Student: The target is acyl carrier protein from Aliarcobacter butzleri: MALLDDVKAVVVEQLDCDPAEVKEDSKFIEDLGADSLDVVELVMALEEKFDIEIPDEDAEKILTVADAIKYIENNA

The starting design is this nanobody: DVQLQESGGGLVQAGGSLRLSCAASGSISSLDGLGWWRQAPGKEREFVARISSDGKIRLADSVKGRFTISIDSAENTLALQMNRLKPEDTAVYYCFAHDDDSYWGQGTQVTVSS

This is the structural model for those sequences.
Amino acid sequence: MALLDDVKAVVVEQLDCDPAEVKEDSKFIEDLGADSLDVVELVMALEEKFDIEIPDEDAEKILTVADAIKYIENNA
Amino acid sequence: DVQLQESGGGLVQAGGSLRLSCAASGSISSLDGLGWWRQAPGKEREFVARISSDGKIRLADSVKGRFTISIDSAENTLALQMNRLKPEDTAVYYCFAHDDDSYWGQGTQVTVSS
């Protein structure tokens, strides 16, 4: 199963956004309407889904869908 | 630091209602948001509901129309009203709060029997 599809599903659920707007280069805050709390919750949902830990210092660098995918690929 | 304590969990028949409360031991006025997550046996912890400091409410699709989240500022508590409960709502429910740090309660068990 493609990682993009799994990450997209989490993003759509957590941000309640249009699946058609979710692309690899989509920015959570600027493009998908998230506020900072939404991003915190999204990061926690990703940790749960992929059974990983994302320290705060790394979470600050996860700004796009692609950032999330790359982090999960490198740490899962 | 904020300490969180859940209450109100228990056993209820399907179709029934429960009201969960979360008491905070610190000021909630400085928090970005308060919410609820839940974890069923053998599953990942999942988002349920949150209310932001600006009053914005977000609910998981699975609970929309059945659960209501609210804050009582005078009592410094967060509440989750759960109606039309289903067996799949069975889980440990955790109170969650966030400012620059994240805070979790100890959890309260909710069991919905058919």
């Amino acid at each position: 199963m493609a990682l993009l599809d799994d990450v997209k599903a989490v993003v759509v659920e957590q941000l309640d956004c249009d699946p058609a707007e979710v692309k690899e280069d989509s920015k959570f805050i600027e493009d998908l309407g998230a506020d900072s709390l939404d991003v915190v919750e999204l990061v926690m949902a990703l940790e749960e889904k992929f059974d990983i830990e994302i320290p705060d210092e790394d979470a600050e660098k996860i700004l796009t869908v692609a950032d999330a995918i790359k982090y999960i690929e490198n740490n899962a | 630091d904020v300490q969180l304590q859940e209450s109100g969990g228990g056993l209820v028949q399907a179709g029934g209602s429960l009201r969960l409360s979360c008491a905070a031991s610190g000021s909630i006025s400085s928090l970005d948001g308060l919410g609820w997550w839940r974890q069923a046996p053998g599953k990942e912890r999942e988002f349920v509901a949150r209310i932001s400091s600006d009053g914005k409410i977000r609910l998981a699709d699975s609970v929309k129309g059945r659960f209501t989240i609210s804050i009582d500022s005078a009592e410094n508590t967060l509440a989750l009203q759960m109606n039309r409960l289903k067996p799949e709502d069975t889980a440990v429910y955790y109170c969650f709060a966030h400012d620059d740090d994240s805070y979790w309660g100890q959890g309260t068990q909710v069991t919905v029997s058919s």

How does it sit on the target?

Tutor: Every structure here, like every gain, loss or lack of change, is computed rather than measured. Numbering is sequential along each chain, without an antibody scheme.

The nanobody covers an acidic, largely helical surface. Its framework residues W37, F47 and W104 lie against a patch formed by target E41, M44 and A45. In CDR3, F96 rests on target M44, and H98 on target L37 and V40. Basic residues supply salt bridges: CDR2's R50 to target D38 and E41, its neighbour R58 to D38, and framework R45 and K64 to target E48 and D16, respectively.

Student: In CDR1, G33 only grazes target L37. What does the replacement G33L do?

Tutor: It is predicted to be very damaging. No reliable binding pose emerges, so contacts cannot explain the loss, though leucine may crowd the site or restrict the loop.

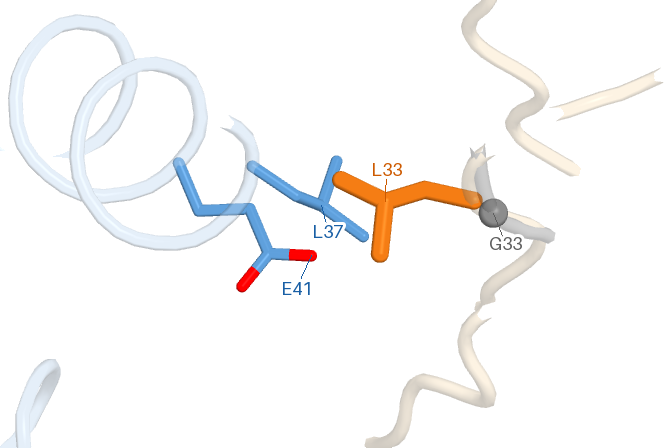
G33L is overlaid on the parent's pose, with the old residue gray, the new side chain orange, and target L37 and E41 blue. Only one of the repeated predictions is pictured each time, with dashes for its possible hydrogen bonds; the text counts only contacts that most of the models share.

Student: Binder F96 lies against target M44. What about F96E?

Tutor: Predicted binding is much weaker, and the nanobody's placement is uncertain. A carboxylate is probably a poor neighbour for methionine on an already acidic surface.

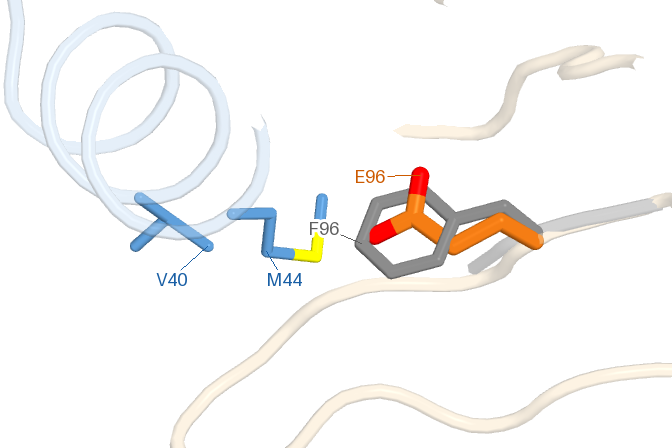
F96E is overlaid on the parent's pose beside target V40 and M44.

Student: And G33K, at the glycine skimming target L37?

Tutor: That variant comes out far behind in the prediction, without a dependable pose. Although positive charge complements this target overall, a long side chain may be hard to accommodate here.

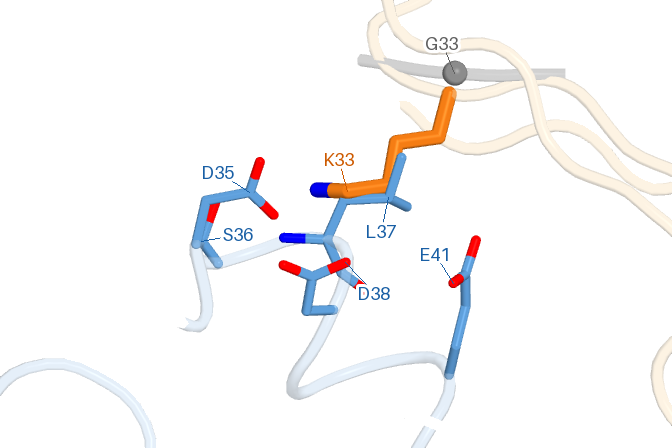
G33K is superimposed on the parent's pose with target D35, S36, L37, D38 and E41.

Student: Binder D32 also has marginal contact with target L37. How does D32N fare?

Tutor: It is predicted to be deleterious. Removing a negative charge might seem helpful against an acidic protein, but there is no trustworthy pose, and the loss remains unexplained.

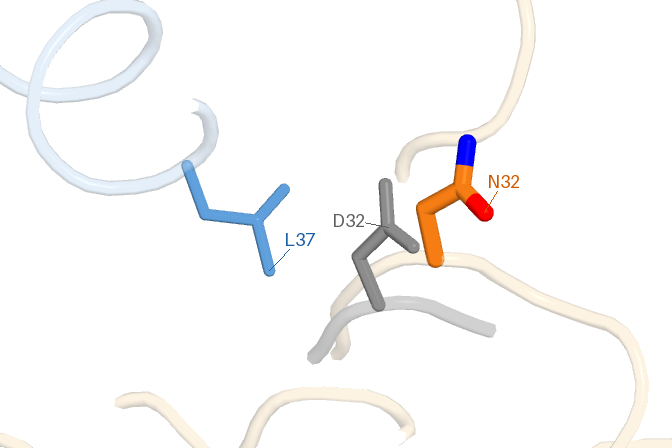
D32N is shown beside target L37.

Student: Binder R58 touches target L15, hydrogen-bonds to its backbone and pairs with D38. What happens with R58K?

Tutor: It is predicted to be advantageous, and this variant becomes the parent sequence. Lysine keeps the salt bridge to target D38, adds one to E41, and hydrogen-bonds to the Q14 backbone instead. Its compact charged tip may fit better among these groups.

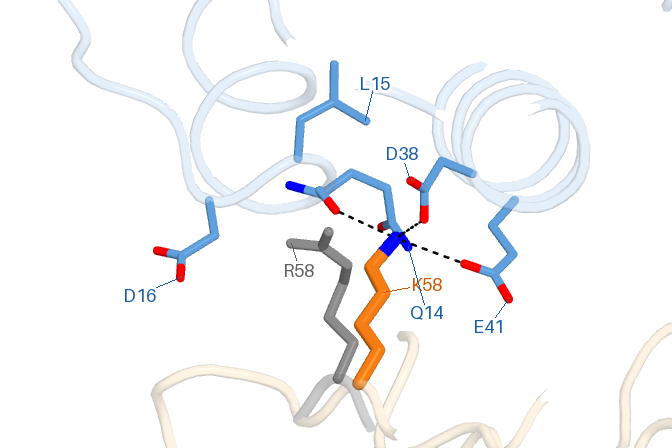
R58K appears with target Q14, L15, D16, D38 and E41.

Student: In CDR2, S52 brushes target L37. What about S52K?

Tutor: The variant is predicted to bind more weakly. Lysine bridges to target D35 and D38 and leans on L37, but the nanobody shifts. Binder W37 loses its packing with target E41, binder R50 its packing with L37, and binder K58 its bond to Q14. The new salt bridges apparently do not repay that disruption.

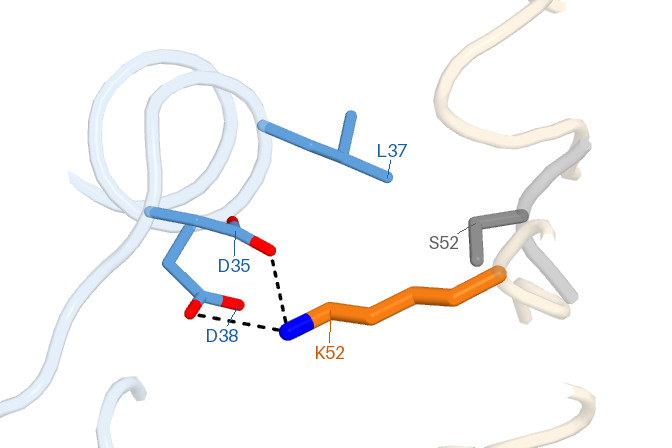
S52K is drawn with target D35, L37 and D38.

Student: What if that serine near target L37 becomes valine, S52V?

Tutor: Predicted binding is weaker. Valine still hardly reaches target L37, while binder K58 gains contact with target Q14. These contacts do not explain the decline, though serine's small size or polarity may matter.

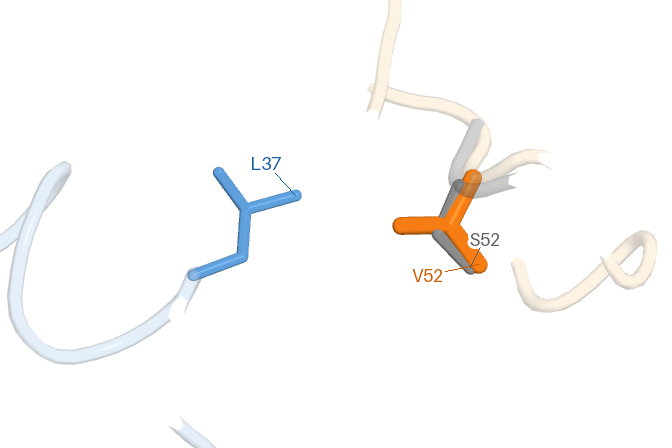
S52V is shown next to target L37.

Student: Binder K58 bonds to the target's Q14 backbone and pairs with D38 and E41. What does K58L do?

Tutor: It comes out behind in the prediction. The pose moves, leaving leucine only glancing contacts with target Q14, D16 and E41. Losing the salt bridges and hydrogen bond is the likely cost.

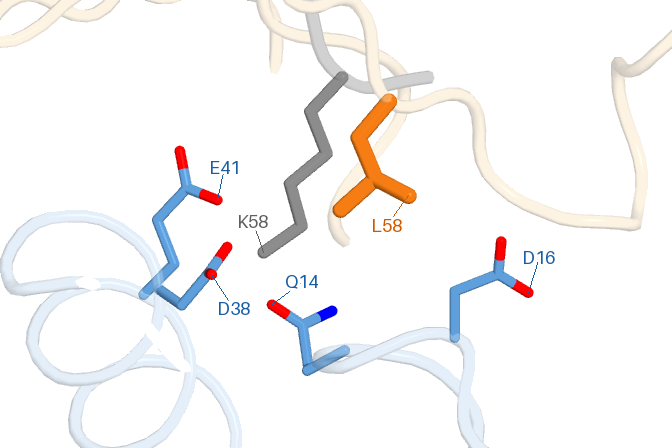
K58L appears among target Q14, D16, D38 and E41.

Student: How about S52Y, again at the serine bordering target L37?

Tutor: It is predicted to be strongly deleterious, and no convincing pose is found. Together with lysine and valine, tyrosine suggests that this position accepts extra bulk poorly.

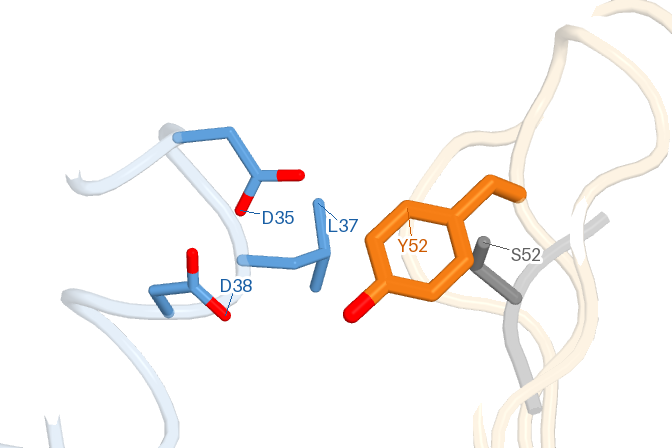
S52Y is shown with target D35, L37 and D38.

Student: In CDR3, S102 has no consistent target contact. What comes of S102Y?

Tutor: This variant is predicted to bind more weakly. Tyrosine does settle against target V40 and M44, so the contacts leave the loss unexplained. Touching more hydrophobic surface is not necessarily a gain.

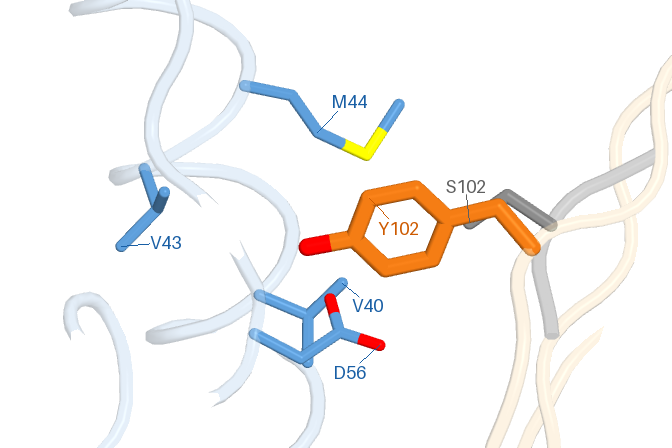
S102Y is drawn with target V40, V43, M44 and D56.

Student: Binder H98 rests on target L37 and V40. And H98R?

Tutor: Predicted binding is far weaker, with no well-defined pose. Arginine may be too long and too charged for the hydrophobic spot that histidine occupies.

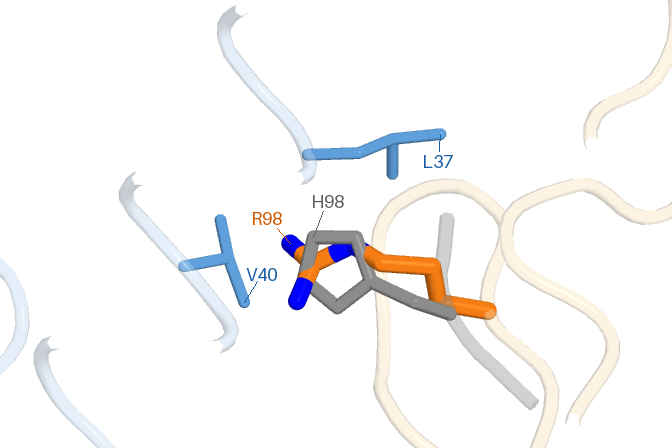
H98R appears beside target L37 and V40.

Student: Returning to binder G33 and its faint contact with target L37, what does G33Y do?

Tutor: It is predicted to be damaging. Tyrosine lies against target L37 and E41 and hydrogen-bonds to E41. Binder F96 also reaches target V40, and binder S102 bonds to target D56. However, binder K58 loses its bond to target Q14, and binder H98 leaves target L37. As with leucine and lysine, added bulk may disturb the surrounding fit.

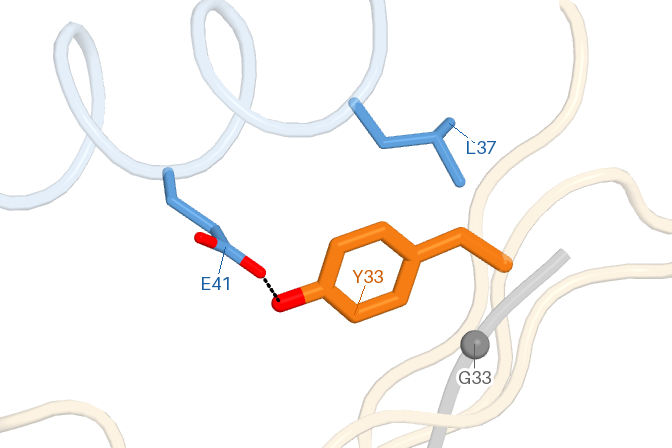
G33Y is shown with target L37 and E41.

Student: Binder R50 contacts target L37 and pairs with D38 and E41. How does R50K compare?

Tutor: It comes out behind in the prediction. Lysine keeps those partners, but binder K58 loses its bond to target Q14 and its bridges to D38 and E41. Arginine at 50 perhaps lets both binder residues share the same acids.

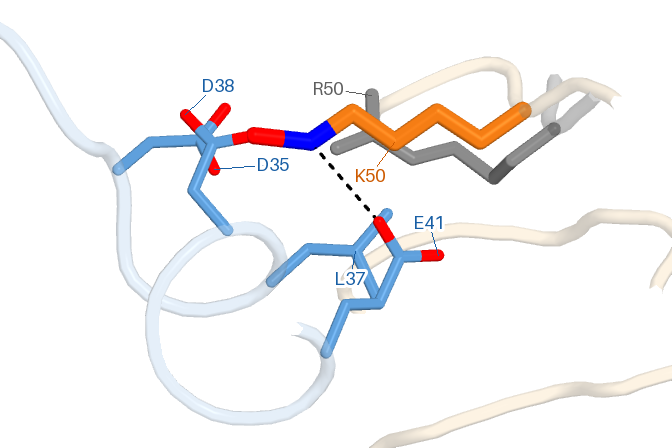
R50K is drawn with target D35, L37, D38 and E41.

Student: What about F96D, at the ring that meets target M44?

Tutor: It is predicted to be highly damaging, and the complex has no reliable arrangement. Like glutamate, aspartate probably brings an unwelcome negative charge to a hydrophobic patch.

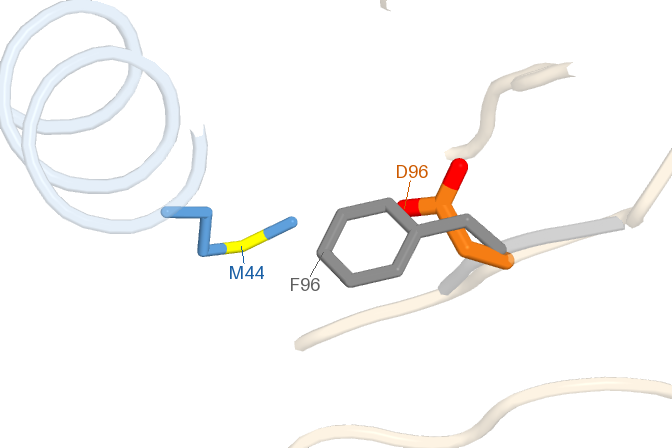
F96D is overlaid on the parent's pose near target M44.

Student: And F96V, at that same contact with target M44?

Tutor: Predicted binding is much stronger, so F96V joins R58K in the parent sequence. Valine itself scarcely reaches target M44, but binder H98 trades target V40 for M44 and gains a hydrogen bond to E41. A smaller nonpolar residue at 96 plausibly gives the histidine room to settle.

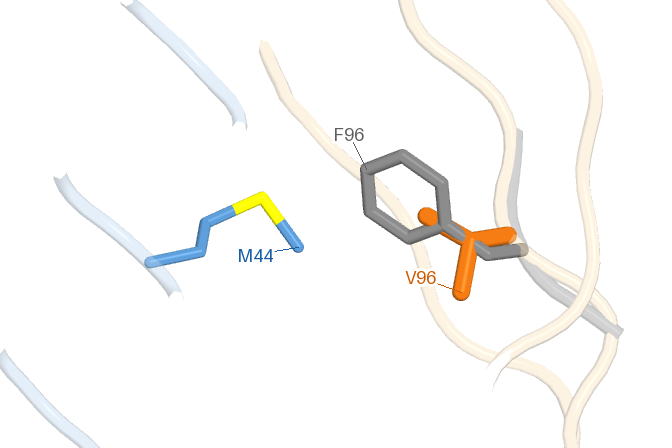
F96V is shown beside target M44.

Student: Binder H98 now touches target L37 and M44 and bonds to E41. What does H98F do?

Tutor: That variant is predicted to bind far more weakly and lacks a credible pose. Phenylalanine cannot supply the hydrogen bond. Since arginine also fares poorly in the earlier parent, histidine's combination of compact shape and polarity probably matters.

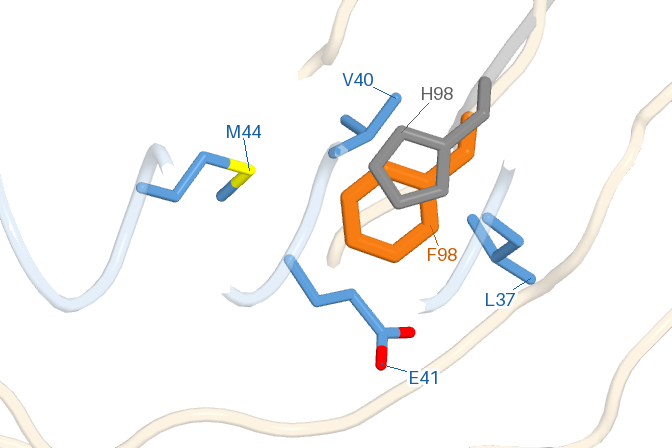
H98F appears with target L37, V40, E41 and M44.

Student: What about D32E, at the aspartate grazing target L37?

Tutor: It is predicted to be neutral, and the parent sequence stays unchanged. Glutamate keeps the charge and the faint contact with target L37. Binder H98 loses its bond to target E41, which suggests that this bond alone does not explain histidine's value.

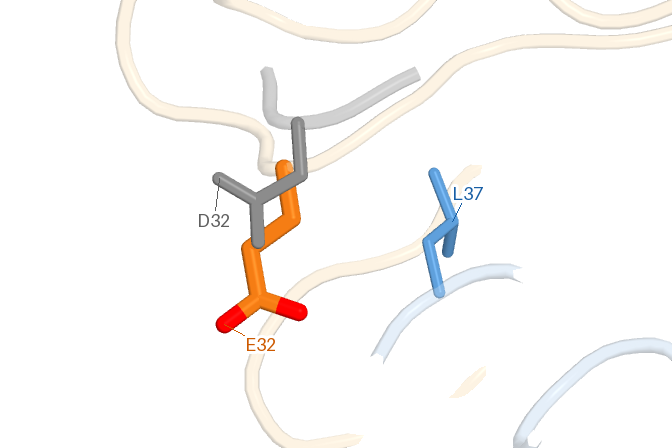
D32E is shown near target L37.

Student: Which design is best overall?

Tutor: The one carrying R58K and F96V: DVQLQESGGGLVQAGGSLRLSCAASGSISSLDGLGWWRQAPGKEREFVARISSDGKIKLADSVKGRFTISIDSAENTLALQMNRLKPEDTAVYYCVAHDDDSYWGQGTQVTVSS

It comes out far ahead of the start in the prediction, with moderate confidence in the modelled interface.

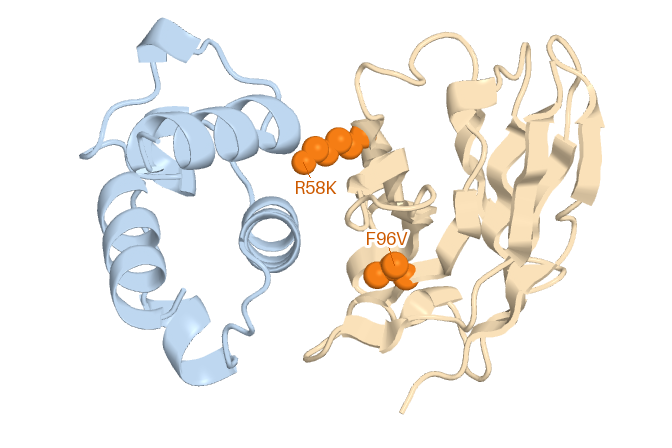
The whole final complex shows the target in pale blue and the binder in pale orange, with the R58K and F96V side chains as orange spheres.

Student: What does this target want from a binder?

Tutor: The predictions favor well-placed positive charges around a hydrophobic contact. In the final model, binder R50 pairs with target D38 and E41, while binder K58 engages target D38 and the Q14 backbone. Binder R45, K56 and K64 meet target E48, D35 and D16, respectively, and the binder's aromatic W37, F47 and W104 cover the region around target E41 and M44, although no variant tests these positions.

In the binder, the predictions prefer arginine at 50 but lysine at 58, so the two are not interchangeable. They also favor a small nonpolar valine at 96 alongside histidine at 98, which meets target L37, E41 and M44. They disfavor acids at binder position 96, leucine at 58, arginine or phenylalanine at 98, asparagine at 32, tyrosine at 102, and larger residues in place of G33 or S52, even when those add contacts of their own.